# Side-chain preferences of a minibinder against UPF0342 protein EQG49_10970

The target is UPF0342 protein EQG49_10970 from Periweissella.

Target sequence: MVNIYDTANQLERDLRETDEYKALEEAFGTMKADQESYLVFKEFQNAQIEIQQLMSQGQAPDETKMKEWQEIAAKIEKYPLVQALMAHEQAMDVMMRDINAIVTKPMADLYKN

Starting binder sequence: SVRPAKERVMARAEALAALSEEGTYGRRLIRYKILKSYRRSTKKVEAAEAAGDEEAALEILEQALEDADGFQEEINQ

Backbone model:
Amino acid sequence: MVNIYDTANQLERDLRETDEYKALEEAFGTMKADQESYLVFKEFQNAQIEIQQLMSQGQAPDETKMKEWQEIAAKIEKYPLVQALMAHEQAMDVMMRDINAIVTKPMADLYKN
Amino acid sequence: SVRPAKERVMARAEALAALSEEGTYGRRLIRYKILKSYRRSTKKVEAAEAAGDEEAALEILEQALEDADGFQEEINQ
């Protein structure tokens, strides 16, 4: 009998053991330990929340919001620990997209020309 | 004219920066790159306009649209 939720839970445990996740965890801890870096990271994280909220409401940012986000990006240029964290986040995203392609393949195969 | 080109670049940067998704963590880096690129382009255009160099401003804006295409391809990857 197939229990796909047991498989999903095992995947979660295995993800924690990947080099990609361990590198991300270390980069986050290093960045968080530097208070200035962590504050800038939180500022950009809040900007990301604003972007998601605008999209959920069917809205686009105005010029003022774009300028605010640009200035936060300018701050990040001075914080290599935040930049390193974002690079490790991208590596995780690549892996997660690969996993998504695998788990969605049954549907993709069904609808293939 | 510089103004229509500026509007196209801004609209493109807004659309790219406003992308929502799964993999929010991975998208943080590309949002950062997009915003940084747009800010740099804006500063260059302002300097070209202050110098009265409309042709330079238009060249900068055309490059910004090409950069946006590159970001879109990275997003679609």

All structures and changes in binding described here are computed predictions rather than measurements.

## The central face of helix 2

The first trial makes the mutation R39L in helix 2 of the binder, where Arg39 rests against the target's Gln70 and Ala74 and forms a salt bridge with Glu71. The predicted interaction loses much of its strength against the baseline, the best design so far, which here is the starting sequence. The variant cannot be placed reliably on the target, perhaps because leucine has neither the reach nor the charge to pair with Glu71.

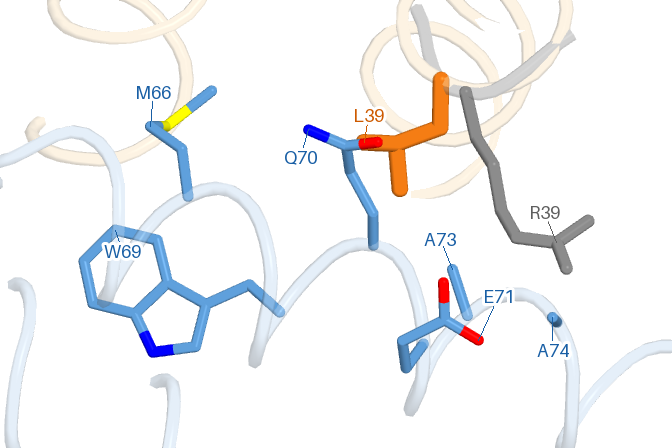
R39L overlaid on the earlier pose near target Gln70, Glu71 and Ala74, with the old side chain in gray, the new one in orange and target residues in blue. Here and below, any dashes link polar atoms that lie close in one sampled model; the text follows the consensus of the predictions, so the two can differ.

Y32W alters the binder's Tyr32, which lies on a hydrophobic patch formed by target Phe44, Ala73, Ile76 and Met86. The mutation improves predicted binding and enters the baseline. Trp32 keeps these contacts, extends to target Glu77 and Gln83, and hydrogen-bonds to the backbone of Ala73. The indole probably suits the site because it combines a broad nonpolar face with a well-placed donor.

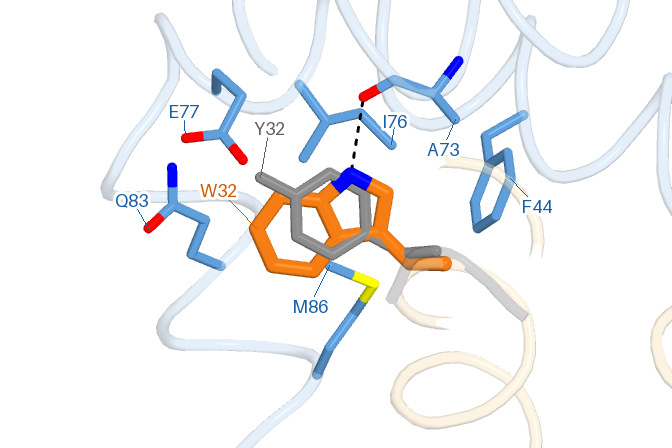
Y32W among target Phe44, Ala73, Ile76, Glu77, Gln83 and Met86.

One helical turn along, L35V replaces a binder leucine that touches target Phe44 and Trp69. When it is introduced, modelled binding declines sharply, and Leu35 stays. No dependable bound arrangement emerges. Valine is shorter and less favorable in a helix, so it may fail to reach the two aromatic rings.

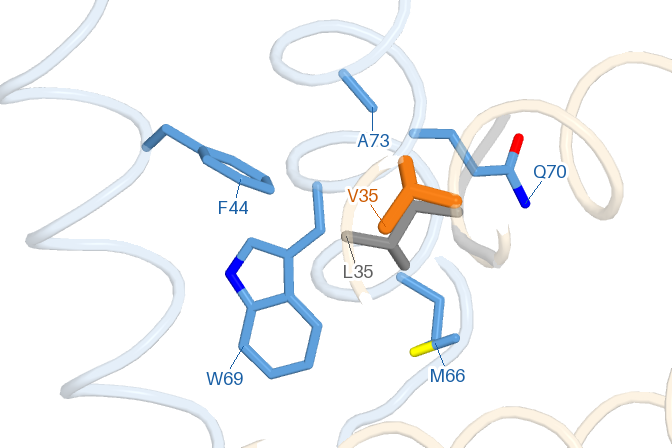
L35V overlaid on the earlier pose near target Phe44, Trp69 and Ala73.

The next trial combines S20Q, W32T and K43Y. In the baseline, Ser20 of helix 1 hydrogen-bonds to target Gln52, Trp32 covers the hydrophobic patch, and Lys43 grazes target Glu71. Carrying all three mutations, the binder is predicted to bind far worse, and the set is dropped. Its position on the target is uncertain. Loss of the indole is a plausible cause, although the three effects cannot be separated.

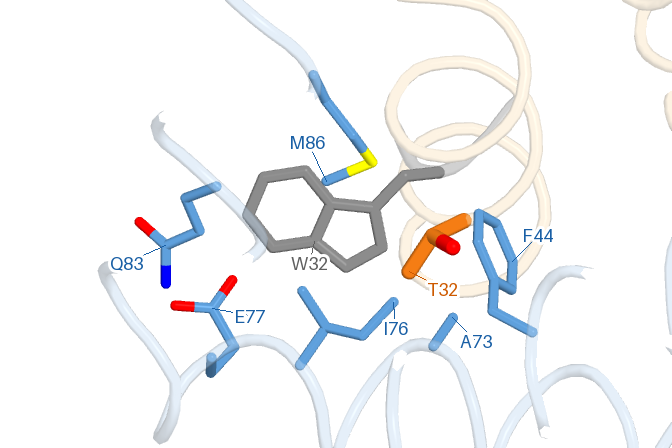
W32T overlaid on the earlier pose near target Phe44, Ala73, Ile76 and Met86.

W32M changes only the tryptophan on that patch. The computed interaction is much weaker than that of the baseline, so Trp32 remains. Again there is no reliable pose, which suggests that a flexible hydrophobic chain cannot stand in for a flat, rigid ring system.

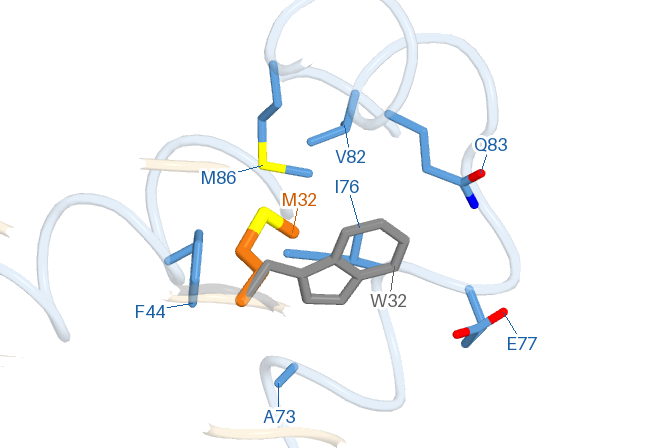
W32M overlaid on the earlier pose near target Phe44, Ile76, Val82 and Met86.

## Helix 1 and the flanks of helix 2

E14L, S20V and W32F are tested together. Binder Glu14 lies against target Pro61 and Met66, Ser20 bonds to target Gln52, and Trp32 occupies its patch. The combination weakens predicted binding and is not kept. Leu14 meets target Met55, Ala60, Pro61 and Trp69, and Val20 has a backbone hydrogen bond with Gln52. Phe32 retains most of the patch but loses target Gln83 and the bond to Ala73, which may outweigh any benefit on helix 1.

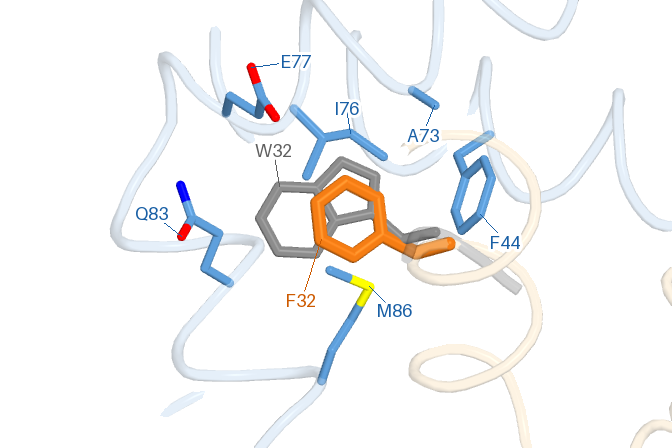
W32F beside target Phe44, Ala73, Ile76, Gln83 and Met86.

T42H lies farther along helix 2, where the binder's Thr42 only brushes target Gln70. With histidine introduced, expected binding declines steeply, and threonine is retained. The variant has no trustworthy placement. A bulkier ring might crowd this edge, but so slight an original contact does not explain the loss.

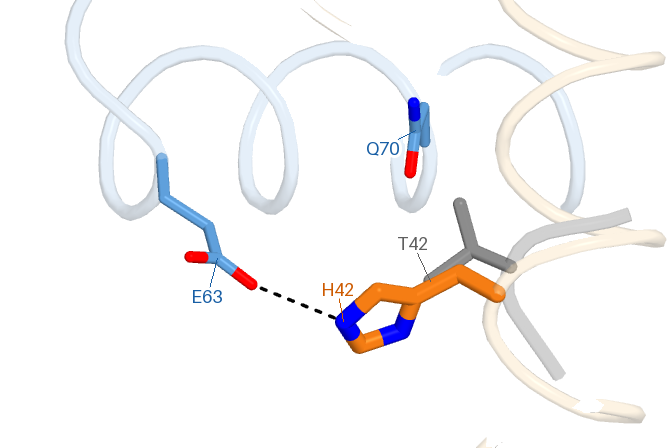
T42H near target Glu63 and Gln70.

E14L and S20V return, now with R27M. Besides the residues facing target Pro61, Met66 and Gln52, this replaces the binder's loop residue Arg27, which sits near the like-charged target Arg97. The variant is predicted to bind about as well as the baseline, which stands. Leu14 contacts target Ile51, Leu54, Met55, Pro61 and Trp69, while Val20 and Met27 make only glancing contacts. The added packing may be offset by the lost Ser20 hydrogen bond. Comparison with the earlier combination points to W32F as the likely liability there, without isolating it.

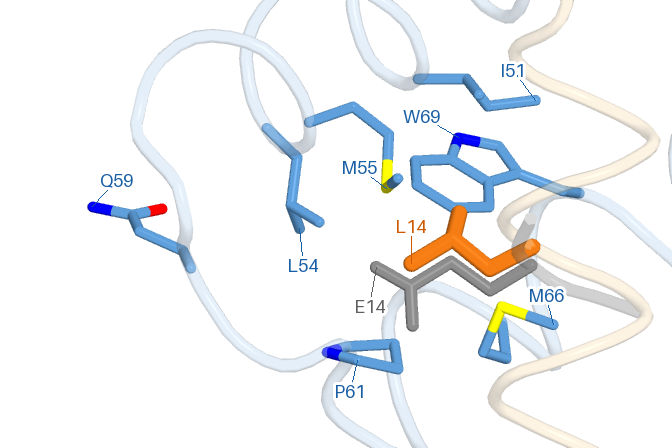
E14L among target Ile51, Leu54, Met55, Pro61 and Trp69.

A18L, R27Y and R39Q alter the binder's contact with target Met55, its charge near Arg97 and its salt bridge to Glu71, respectively. The modelled interaction loses strength, and the baseline is unchanged. Leu18 adds target Pro61, Tyr27 finds no lasting partner, and Gln39 keeps only target Gln70. Losing the salt bridge is a possible cause that agrees with R39L, though the other mutations may contribute.

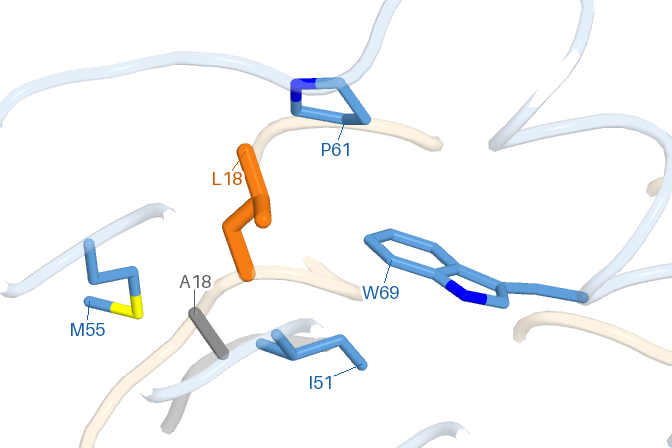
A18L near target Ile51, Met55, Pro61 and Trp69.

E21V and R31L remove two charged binder residues: Glu21 of helix 1, which has no stable target contact, and Arg31 of helix 2, which leans on target Gln48. The pair improves predicted binding and is carried forward. Val21 settles against target Gln48, Ile51 and Gln52, and Leu31 against Phe44, Gln48 and Ile51. Together they appear to extend the nonpolar interface over Ile51. Elsewhere, binder Thr24 gains a hydrogen bond to target Asp93, while binder Lys36 loses its salt bridge to Glu77.

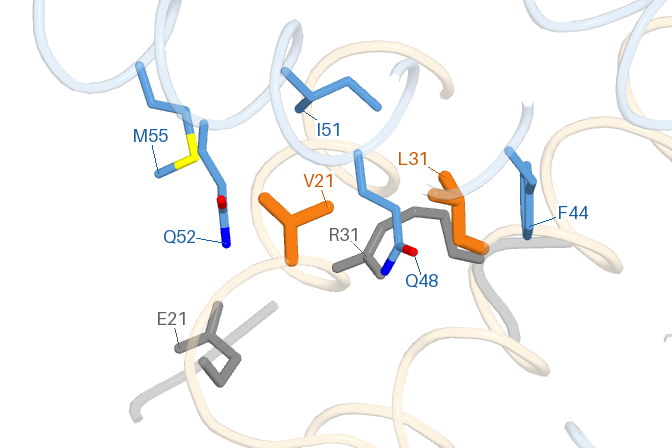
R31L and E21V facing target Phe44, Gln48, Ile51 and Gln52.

## The connecting loop and the helices on either side

T24R replaces the binder's loop threonine that now bonds to target Asp93. When it is introduced, computed binding holds roughly steady, and the mutation is not adopted. Arg24 forms a salt bridge with Asp93, but the cost of desolvating and ordering a long charged side chain may cancel the attraction.

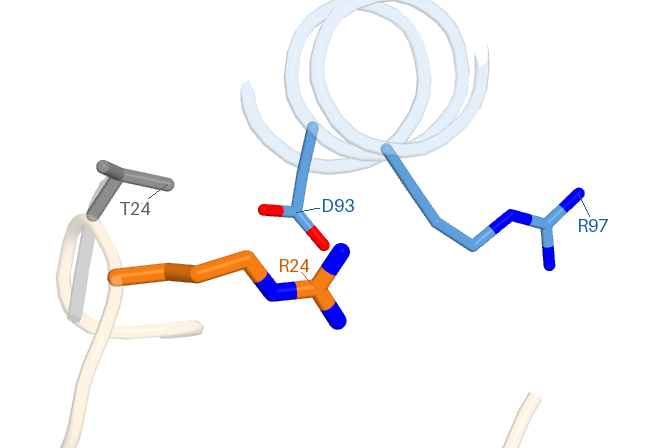
T24R near target Asp93 and Arg97.

M10L changes a helix 1 methionine in contact with target Glu63 and Met66. Carrying it, the binder is expected to bind much like the baseline, so Met10 stays. Leu10 keeps only the Met66 contact, which suggests that touching Glu63 contributes little.

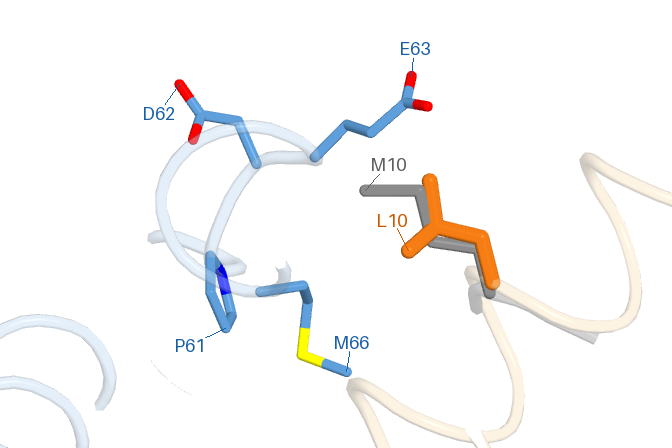
M10L beside target Pro61, Glu63 and Met66.

T24G removes the side chain from the binder residue bonded to target Asp93. The predicted interaction gains strength, and Gly24 joins the baseline. Glycine makes no persistent target contact, so contacts do not account for the gain. Its backbone freedom may let the loop turn with less strain than threonine or arginine allows.

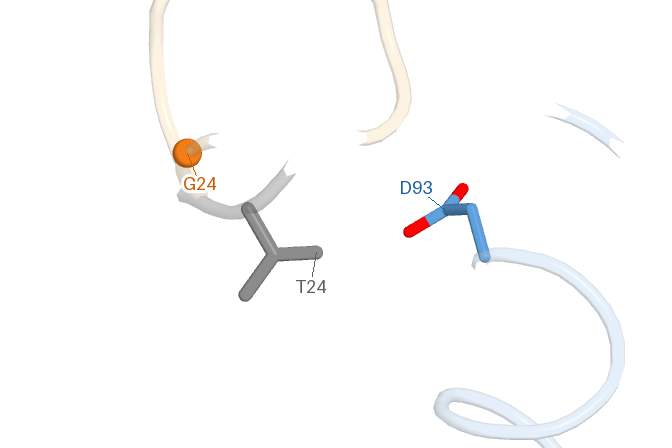
T24G near target Asp93.

W32G strips away the binder's indole, which spans the patch from target Phe44 to Gln83. The mutation greatly weakens modelled binding and is discarded. Gly32 scarcely reaches target Phe44 and Ala73, and binder Leu35 also loses contact with Phe44. The tryptophan thus seems both to fill the site and to support neighboring packing.

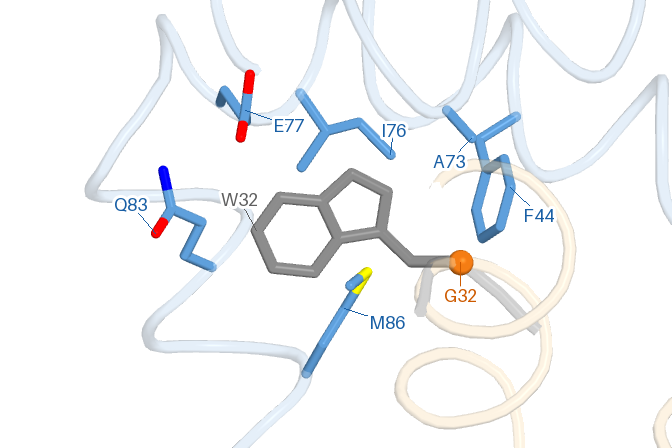
W32G opposite target Phe44, Ala73, Ile76 and Met86.

Y25P replaces a binder loop tyrosine that at this stage only skims target Glu89. With proline introduced, predicted binding improves, and the baseline takes it up. Pro25 touches Glu89 just as lightly, so the contacts offer no explanation. Proline may restrict the loop to a shape suited to binding.

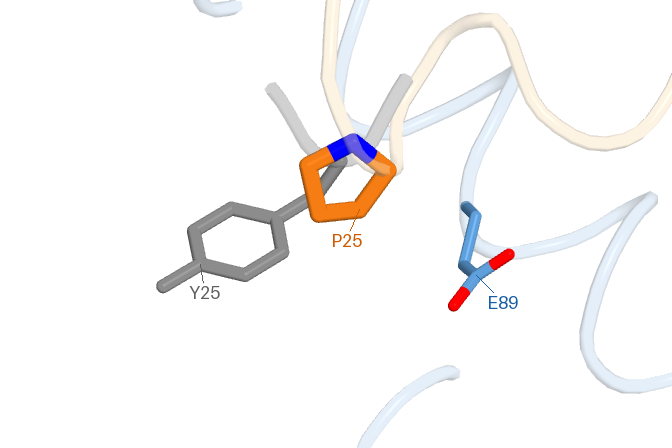
Y25P near target Glu89.

## Packing along the paired helices

A13V, E14A and I30V are made together. Binder Ala13 is in marginal contact with target Met66, Glu14 rests on target Pro61, and Ile30 has no consistent target partner. With these mutations the binder is predicted to bind better, and all three are kept. Val13 now sits against Met66, Ala14 still meets Pro61, and Val30 remains off the interface. A less polar face toward these nonpolar target residues may help, but no single mutation can be credited.

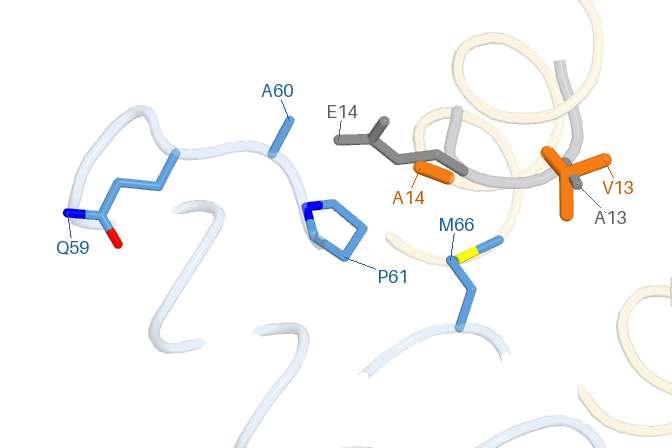
E14A and A13V beside target Pro61 and Met66.

V21Q alters the binder valine lying against target Gln48, Ile51 and Gln52. The computed interaction loses strength, and Val21 is retained. Gln21 hydrogen-bonds to both the side chain and backbone of Gln48 but gives up Ile51 and Gln52. Nonpolar packing here is apparently worth more than hydrogen bonds that must compete with water.

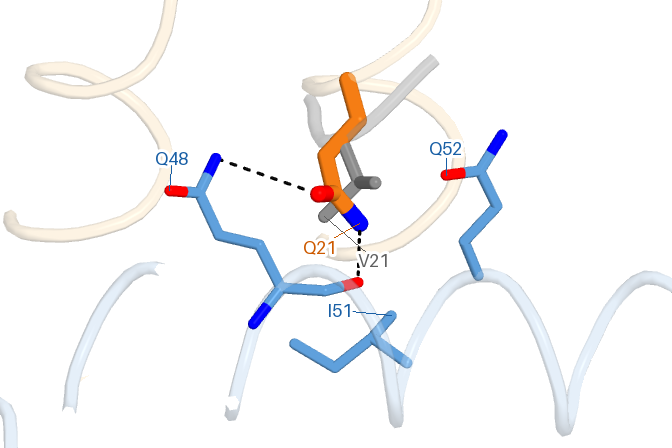
V21Q facing target Gln48, Ile51 and Gln52.

K36R and E74K change binder Lys36, which lies along target Ala73 and Glu77, and Glu74 of helix 3, which hydrogen-bonds to target Gln90. When both are introduced, expected binding is about the same, and neither is kept. Arg36 retains only Glu77, and Lys74 leaves the interface. A new salt bridge from binder Arg40 to target Glu77 may compensate, or the lost contacts may simply matter little.

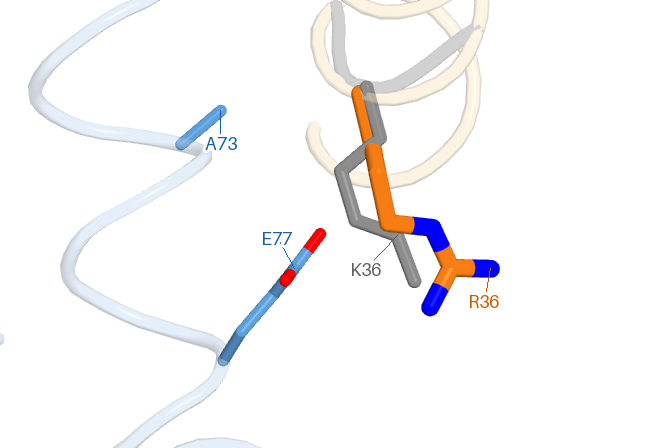
K36R beside target Ala73 and Glu77.

L31M and W32F replace adjacent binder residues, the leucine on target Phe44, Gln48 and Ile51 and the tryptophan on the hydrophobic patch. The pair weakens predicted binding and is set aside. Met31 loses Ile51, Phe32 loses target Gln83 and the Ala73 hydrogen bond, and binder Leu35 parts from Phe44 and Ala73. Central packing appears to loosen, though each mutation's share is unknown.

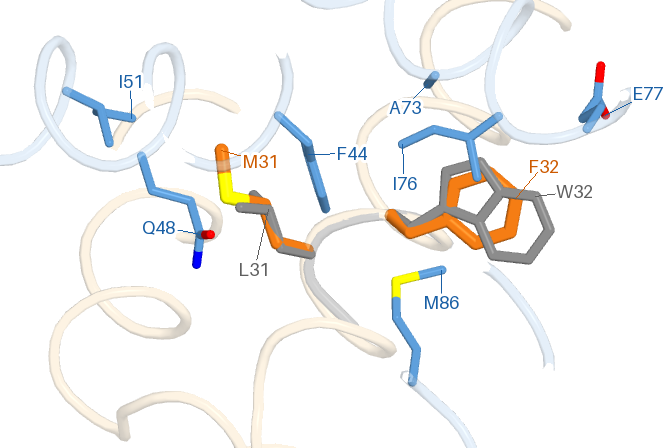
W32F and L31M among target Phe44, Gln48, Ile51, Ala73 and Met86.

## The interface as a whole

The best design overall carries A13V, E14A, E21V, T24G, Y25P, I30V, R31L and Y32W, and is predicted to bind far better than the start, with a confidently modelled interface.

Final binder sequence: SVRPAKERVMARVAALAALSVEGGPGRRLVLWKILKSYRRSTKKVEAAEAAGDEEAALEILEQALEDADGFQEEINQ

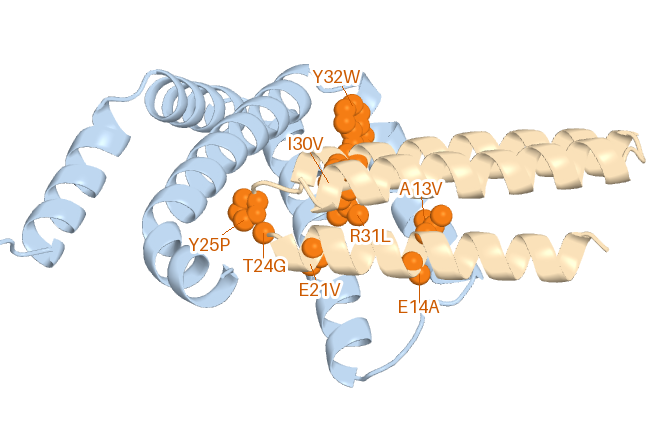
The final complex, with the target in pale blue, the binder in pale orange and side chains that differ from the start as orange spheres.

The predictions favor a binder whose helix 2 covers the target's hydrophobic surface around Phe44. Tryptophan is the preferred residue tried at binder position 32, where it offers both a broad ring and a hydrogen bond to the target's Ala73 backbone. Beside it, position 35 favors leucine, long enough to reach target Phe44 and Trp69, and position 39 favors arginine paired with target Glu71. Binder Arg28 also contacts target Phe41, Phe44, Gln48, Met86 and Glu89, although no trial tests it.

Around this center, the predictions favor nonpolar binder residues: Val21 with Leu31 over target Ile51, and Val13 with Ala14, tested as a group with Val30, toward target Met66 and Pro61. In the binder's loop they favor Gly24 and Pro25, probably for backbone shape. They argue against shrinking positions 32 or 35, removing the charge at 39, and placing glutamine at 21 or histidine at 42. An added salt bridge or hydrogen bond at the rim does not by itself promise stronger predicted binding, particularly when it costs hydrophobic packing.